The target was endoribonuclease YbeY from Myxococcia.

Target sequence: MPVTLLRRRRKGAAGGSTLVVRRAVLEALADASAEARSVAVLLTDDAEIRGLNAGFRGFDKPTDVLAFALDDAGESAEAAPTEGESAKGEGELGDIVISVERARSQAASRRVTLDSELELLAVHGALHLLGYDHDVPARAKRMRAKTRAIRARLRRGRT

Starting binder sequence: DDEEEFEQLKEAVENPGFSPPFYQVLLRVVEELLEEGDFSEEEREFLEEAKEKLEEAIKKKKKQ

The predicted pose of the binder on its target:
Amino acid sequence: MPVTLLRRRRKGAAGGSTLVVRRAVLEALADASAEARSVAVLLTDDAEIRGLNAGFRGFDKPTDVLAFALDDAGESAEAAPTEGESAKGEGELGDIVISVERARSQAASRRVTLDSELELLAVHGALHLLGYDHDVPARAKRMRAKTRAIRARLRRGRT
Amino acid sequence: DDEEEFEQLKEAVENPGFSPPFYQVLLRVVEELLEEGDFSEEEREFLEEAKEKLEEAIKKKKKQ
């Protein structure tokens, strides 16, 4: 079970393809040679993701995706792995939380489908678990490049 | 709907290594299904067992 997915019954969590989300996470893992790892994904609404952000991250700000990395070495999940290092491990890599409600709003603003936006957020969440980030320009550039490559492969798999 | 969430929960409960936030949500799901769901006695027994397992897992994660 490389990807465990839970969609909440909440109104704001409705819509979009769970298969698209699963494929996005699987492709990100494959890109990092992390196929032996597993990820859990929660599809929820704005209220629930905001509560998780506040309760476990201490940030009260809008968010579309959260990633909670697991560290079985007994150390803090805050110590994210260096890009690519997590690919060597086995077992649970971490959890991704996505607000479908916010994804829908963002998709409308960008004039893309909800599935396209969910795909993007799932790739971003998976890349965060794999140690990518966009906190500084150099890392943001690498993360964007990875995102483009992964999504290109997902698109080719659909044709 | 209740059936889709229940099936996803069954899959999730078999995985042992979630983050604390994910465990918290799973427990909330189980509690909601027990309160609102129209499930068979066998399905309710599963939900009660899942609740106990999740409560135990959360307890372990919060302390030593």
């Amino acid at each position: 079970m490389p990807v465990t997915l839970l969609r909440r019954r909440r109104k704001g969590a409705a819509g979009g393809s769970t298969l698209v989300v699963r494929r996005a996470v699987l492709e990100a893992l494959a890109d990092a040679s992390a196929e032996a790892r597993s990820v859990a994904v929660l599809l929820t609404d704005d209220a629930e993701i905001r509560g998780l952000n506040a309760g476990f991250r201490g940030f009260d700000k809008p968010t579309d995706v959260l990633a909670f990395a697991l560290d079985d070495a007994g150390e803090s999940a805050e110590a994210a792995p260096t890009e690519g290092e997590s690919a060597k491990g086995e077992g649970e890599l971490g959890d991704i939380v996505i607000s479908v409600e916010r994804a829908r709003s963002q998709a409308a603003s960008r004039r893309v489908t909800l599935d396209s936006e969910l795909e993007l957020l799932a790739v971003h969440g998976a890349l965060h678990l794999l140690g990518y980030d966009h906190d500084v320009p150099a890392r943001a550039k690498r993360m964007r490049a990875k995102t483009r490559a992964i999504r290109a492969r997902l698109r080719r798999g659909r044709t | 709907d209740d059936e889709e969430e229940f099936e996803q929960l069954k899959e999730a409960v078999e995985n042992p290594g979630f983050s604390p936030p994910f465990y918290q949500v799973l427990l909330r799901v189980v509690e909601e299904l027990l309160e609102e769901g129209d499930f068979s006695e066998e399905e309710r027994e599963f939900l009660e067992e899942a609740k106990e397992k999740l409560e135990e897992a959360i307890k372990k994660k919060k302390k030593q």

All structures and binding effects described here were predicted by computer, and none was measured in a laboratory.

## E32W and E36Q

We begin on the binder's second helix, with E32W and E36Q. These glutamates formed salt bridges with the target's R8 and R9, respectively. The variant came out behind the starting design in the prediction. Neither new residue held a steady contact, probably because neutral side chains offered the arginines no countercharge.

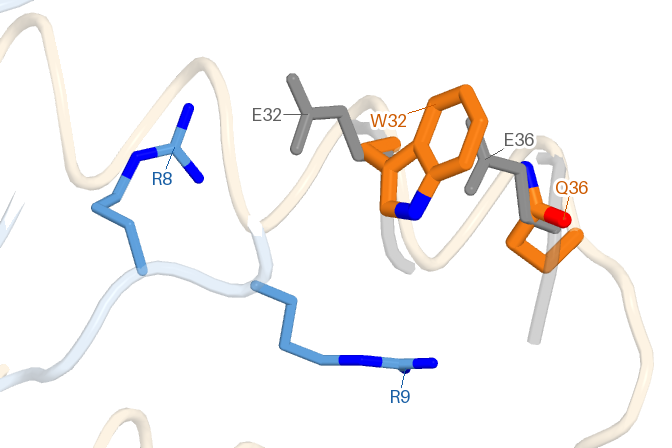
E32W and E36Q near target R8 and R9, with old side chains gray, new ones orange and target residues blue. Only one of the repeated predictions is pictured each time, with dashes for its possible hydrogen bonds; some don't hold up in repeat predictions, and the text doesn't count them.

## P20Q and V29R

On the same helix, P20Q replaced a proline resting against target F56, and V29R a valine against target R8. This pair underperformed badly in silico. Q20 still met F56 and added a backbone hydrogen bond to target S76, but R29 put positive charge beside target R8 and R9. Repulsion was a plausible cause, though neither change was tried alone.

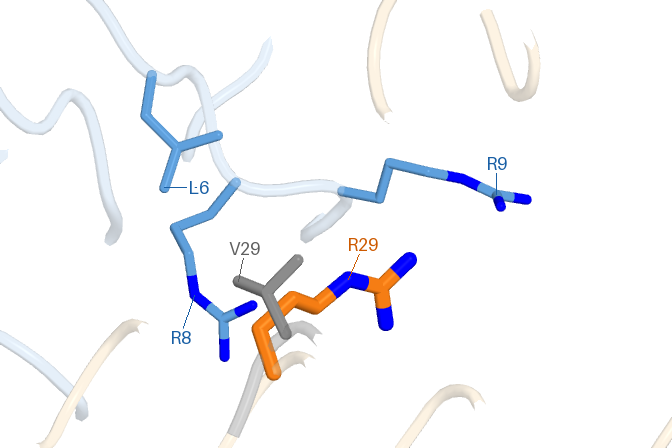
V29R with target L6, R8 and R9.

## S19Q and E36T

Next came S19Q and E36T. The binder's loop residue S19 touched target F68 and hydrogen-bonded to target D95 through backbone and side chain, while E36 paired with R9. In the prediction, the variant came out behind. Q19 reached target L70 but kept only the backbone bond to D95, and T36 hardly met R9. Either lost polar contact could have mattered.

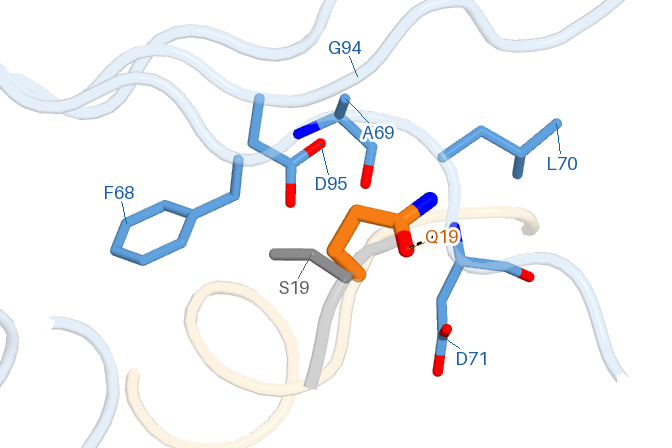
S19Q with target F68, L70, D95 and their neighbors.

## Q8E and F18E

Q8E changed a first-helix residue that lay against target L6 and hydrogen-bonded to the backbone of target R7. F18E changed a loop residue resting on target A40. The result fell far behind in the prediction, with no reliable binding pose, so its contacts could not be read. Perhaps glutamate at 18 sat poorly near the target's acidic D95.

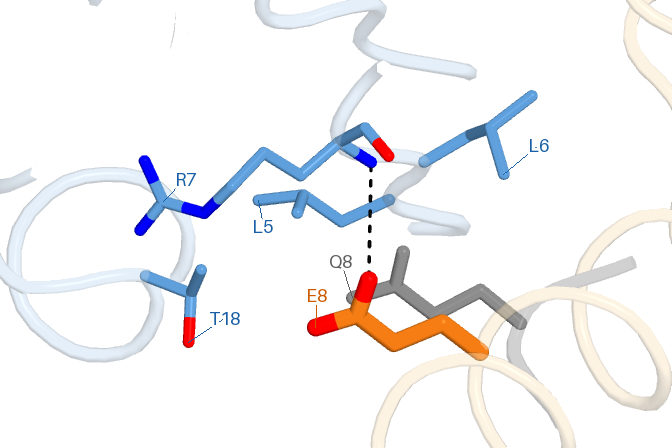
Q8E with target L5, L6, R7 and T18.

## E5H and Q8D

This variant combined E5H with Q8D. The binder's E5 formed salt bridges with target R8 and R9 and bonded to R9's backbone, while Q8 held L6 and R7. It underperformed in silico. H5 merely leaned on R9, and D8 found no lasting partner. Losing the acid at 5 may have loosened this end of the helix.

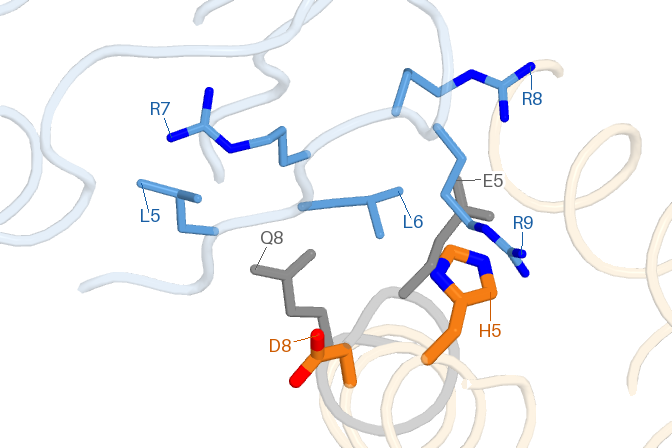
E5H and Q8D with target L5, L6, R7, R8 and R9.

## G17D and E52P

G17D altered a loop glycine that grazed target L70 and E92, and E52P a third-helix residue with no steady target contact. Together they came out behind in the prediction. D17 only brushed E92, P52 stayed clear, and binder E11 lost its salt bridge to target R22. The contacts explained little, though proline could have disturbed the helix.

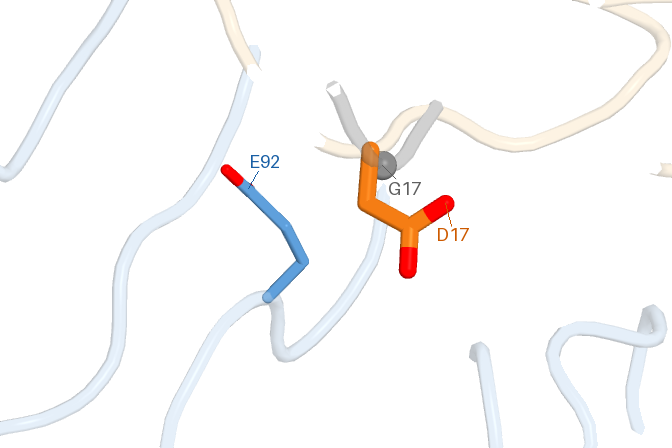
G17D with target E92.

## Q8D and N15Q

Now consider Q8D with N15Q. Q8 contacted target L6 and R7, and the loop's N15 hydrogen-bonded to target T4. This variant outperformed the starting design in silico, and both changes were carried forward.

D8 kept the glutamine's contacts, and Q15 settled against T4. Binder E4 gained a salt bridge to R7, while binder P16 and G17 engaged target E92. The binder may have sat more snugly along the target's strand. Since Q8D had also appeared in a losing variant, its partner change evidently mattered.

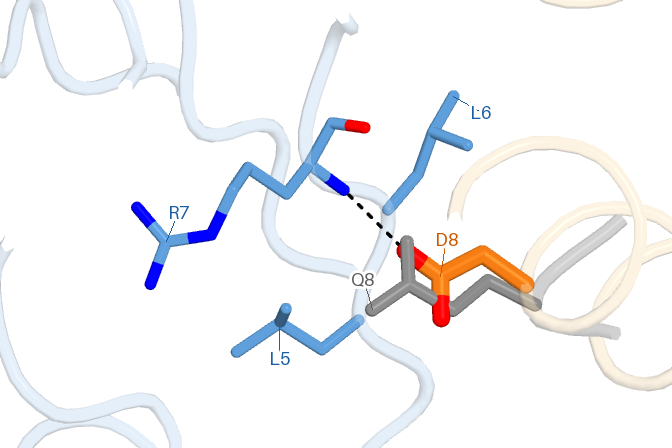
Q8D with target L5, L6 and R7.

## F18L and L26Y

F18L replaced the ring on target A40, and L26Y enlarged a second-helix residue that only skimmed target L6. The prediction put this variant far behind the best design so far. Y26 reached L6, but L18 made only faint contacts, and the first helix lost its polar links to target R7 and R22. The smaller leucine, the bulkier tyrosine or both may have unsettled the fit.

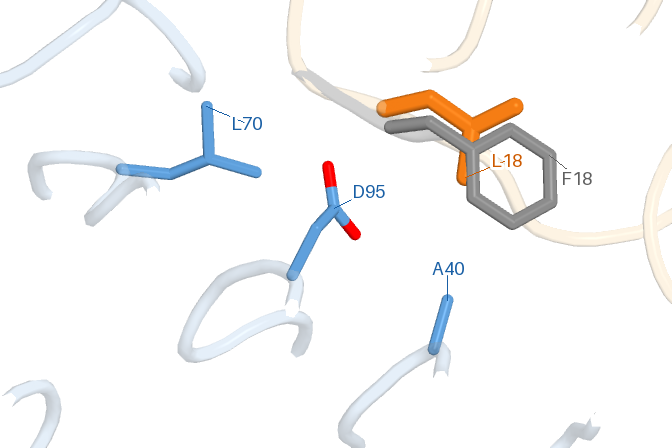
F18L with target A40, L70 and D95.

## E36D

E36D shortened the binder acid paired with target R9. The variant came out about level in the prediction and was not kept. Aspartate preserved the salt bridge, suggesting that the long, flexible arginine could accommodate either acid.

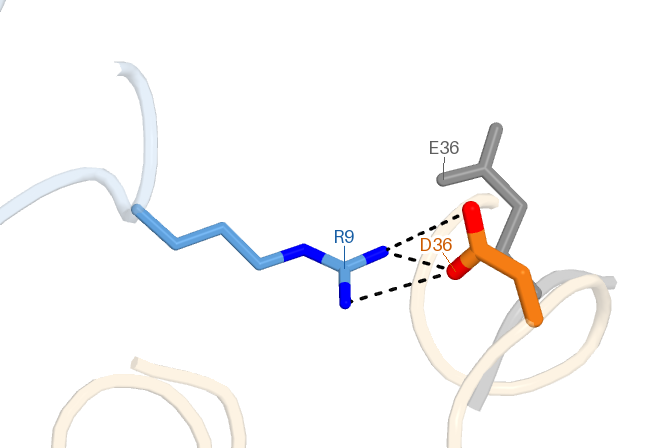
E36D with target R9.

## F18H

F18H put a smaller, polar ring in place of the phenylalanine on target A40. In silico, it underperformed. H18 hydrogen-bonded to target D95 but left A40, and the binder lost its E4 and E11 salt bridges and the G17 bond to E92. In this design, the new bond apparently did not offset those losses.

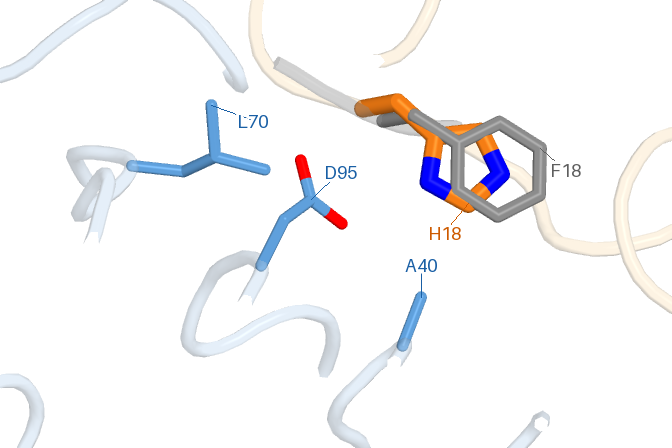
F18H with target A40, L70 and D95.

## E11K, A12G and V25M

Here E11K, A12G and V25M came together. E11 paired with target R22, A12 barely reached T4, and V25 nestled against target L42, E48 and L52. The combination came out far behind in the prediction. M25 kept the valine's partners and G12 remained marginal, but K11 lost R22. Charge reversal was a likely contributor, and glycine may also have weakened the first helix.

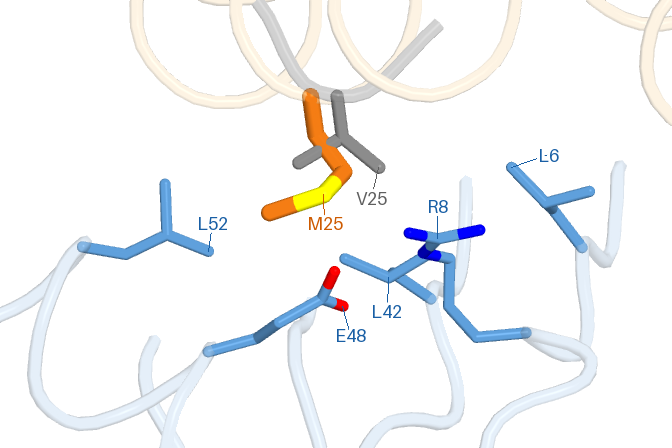
V25M with target L6, R8, L42, E48 and L52.

## F22M

F22M changed a second-helix residue lying across target A40, V41, L42 and D95. It performed about the same in silico, so the best design so far stood. Methionine retained all those partners except V41, suggesting that a flexible hydrophobic chain could substitute for the ring.

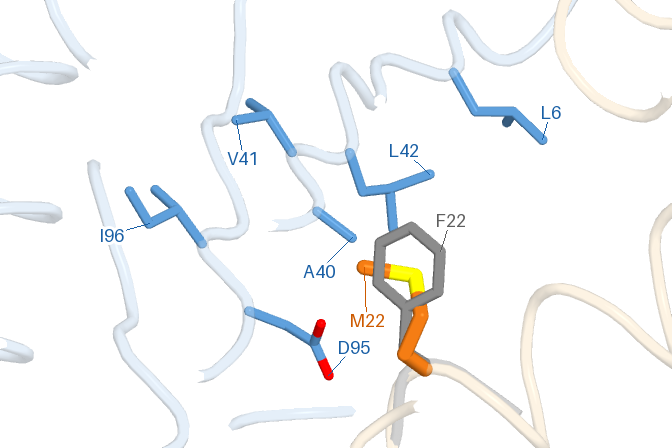
F22M with target L6, A40, V41, L42, D95 and I96.

## A12V

A12V enlarged the first-helix alanine that only just touched target T4. Valine came out ahead in the prediction and was carried forward. It packed against T4, L5 and L6 on the target's strand, while binder L9 and E11 gained contacts with L6 and T4, respectively. This change stood alone, so it earned the credit, most likely by filling space that alanine had left empty.

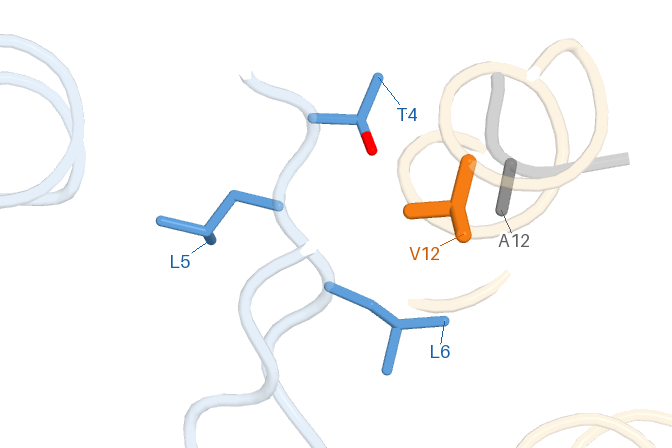
A12V with target T4, L5 and L6.

## G17D, P20L and F22M

The next variant joined G17D, P20L and F22M. By now, G17 made a backbone hydrogen bond to target E92, P20 only grazed target F56 and S76, and F22 still covered the patch around L42. The set outperformed the best design so far in silico, and all three changes were kept.

D17 lost the E92 bond, L20 packed against F56, and M22 held A40, L42 and D95. Since F22M alone had been neutral earlier, leucine's hydrophobic contact was an attractive explanation, but P20L was never isolated.

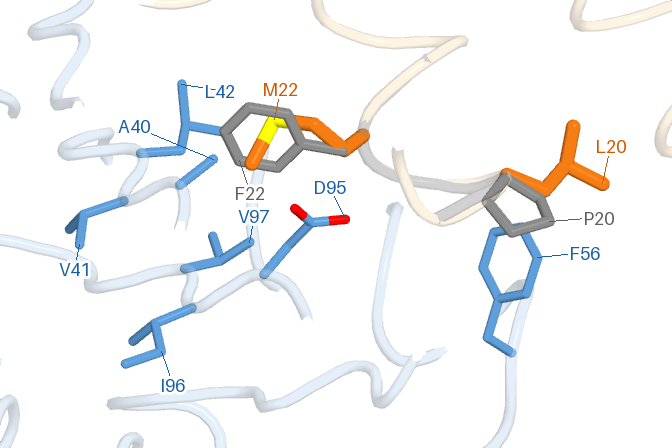
F22M and P20L with target A40, V41, L42, F56, D95, I96 and V97.

## D1S, K10R and E36S

Then came D1S, K10R and E36S. The binder's D1 brushed target R9, K10 had no stable partner, and E36 formed a salt bridge with R9. The prediction showed little difference, and the changes were dropped. S1 and R10 remained peripheral, while S36 hydrogen-bonded to R9, perhaps standing in for the salt bridge.

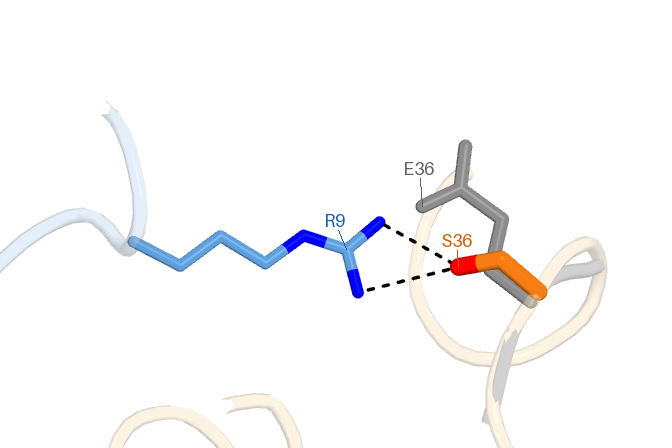
E36S with target R9.

## K53E and A57K

K53E and A57K changed third-helix positions that had no steady contact with the target. This variant tied, roughly, in silico and was not retained. The new residues also stayed off the interface, which probably explained why their charges mattered so little.

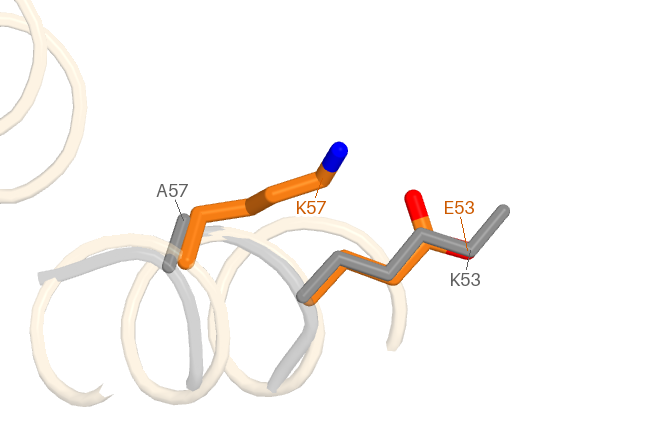
K53E and A57K, with no target residue near enough to draw.

## E11Y, E14F and E36R

E11Y, E14F and E36R each removed a binder acid. E11 touched target T4 and paired with R22, E14 grazed M1, and E36 paired with R9. The variant underperformed by a wide margin in silico. None of the replacements held a contact, the pose shifted, and binder E5 lost its salt bridge to R9. Removing acids and adding an arginine probably suited this positively charged surface poorly.

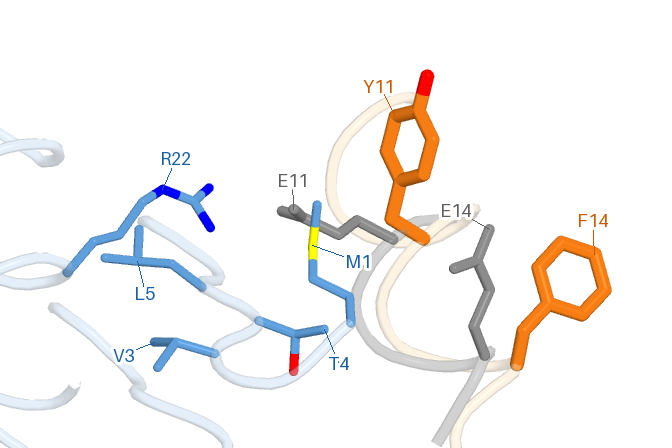
E11Y and E14F with target M1, V3, T4, L5 and R22.

## F18H in the updated design

F18H was tried again, with F18 now resting on target A40 and D95. It came out about even in the prediction and was not adopted. H18 again hydrogen-bonded to D95, this time without losses elsewhere. The changes kept since its earlier trial may have made the interface more tolerant.

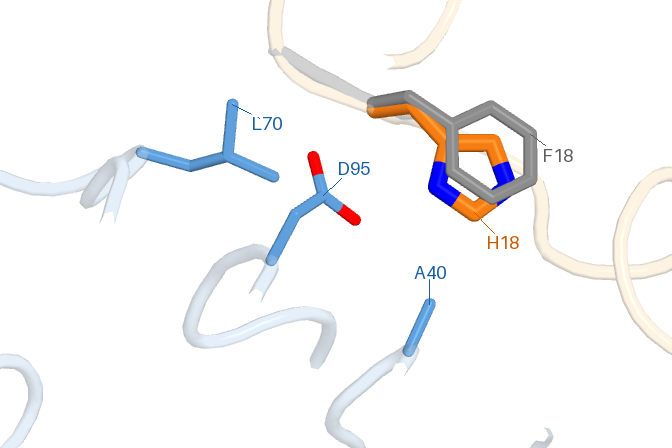
F18H with target A40, L70 and D95.

## What the predictions favored

The overall best design carried Q8D, A12V, N15Q, G17D, P20L and F22M. It came out far ahead of the start in the prediction, with a confidently modelled interface.

Final binder sequence: DDEEEFEDLKEVVEQPDFSLPMYQVLLRVVEELLEEGDFSEEEREFLEEAKEKLEEAIKKKKKQ

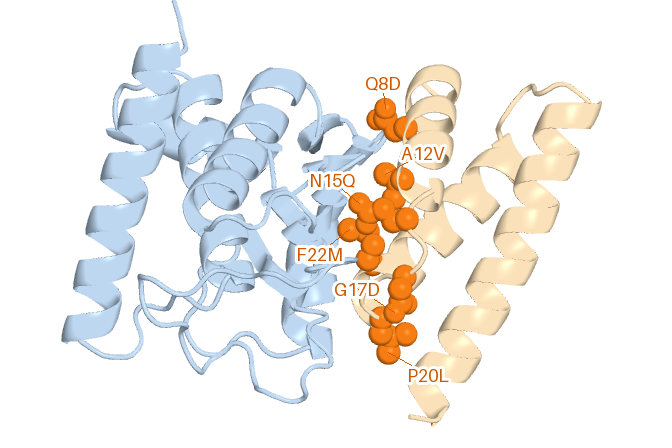
The final complex, with the target pale blue, the binder pale orange and side chains that differ from the start as orange spheres.

The predictions favored acids facing the target's arginines: binder E5, E32 and E36 toward R8 and R9, and E11 toward R22. Position 36 also accepted aspartate or, alongside other changes, serine. Along the target's T4 to R7, they favored valine at 12, the clearest single gain, supported by D8 and Q15.

The preferred design also placed hydrophobic side chains on the neighboring surface: L20 and P21 against target F56, methionine or phenylalanine at 22 against A40 and L42, and V25 against L42 and L52. S19 hydrogen-bonded to target D95, and phenylalanine was the safest choice at 18, where histidine depended on context.

The predictions argued against positive charge at binder positions 11, 29 and 36, removing the acids at 5 and 32, glutamate or leucine at 18, and proline in the third helix, although all of these were tested only alongside other changes.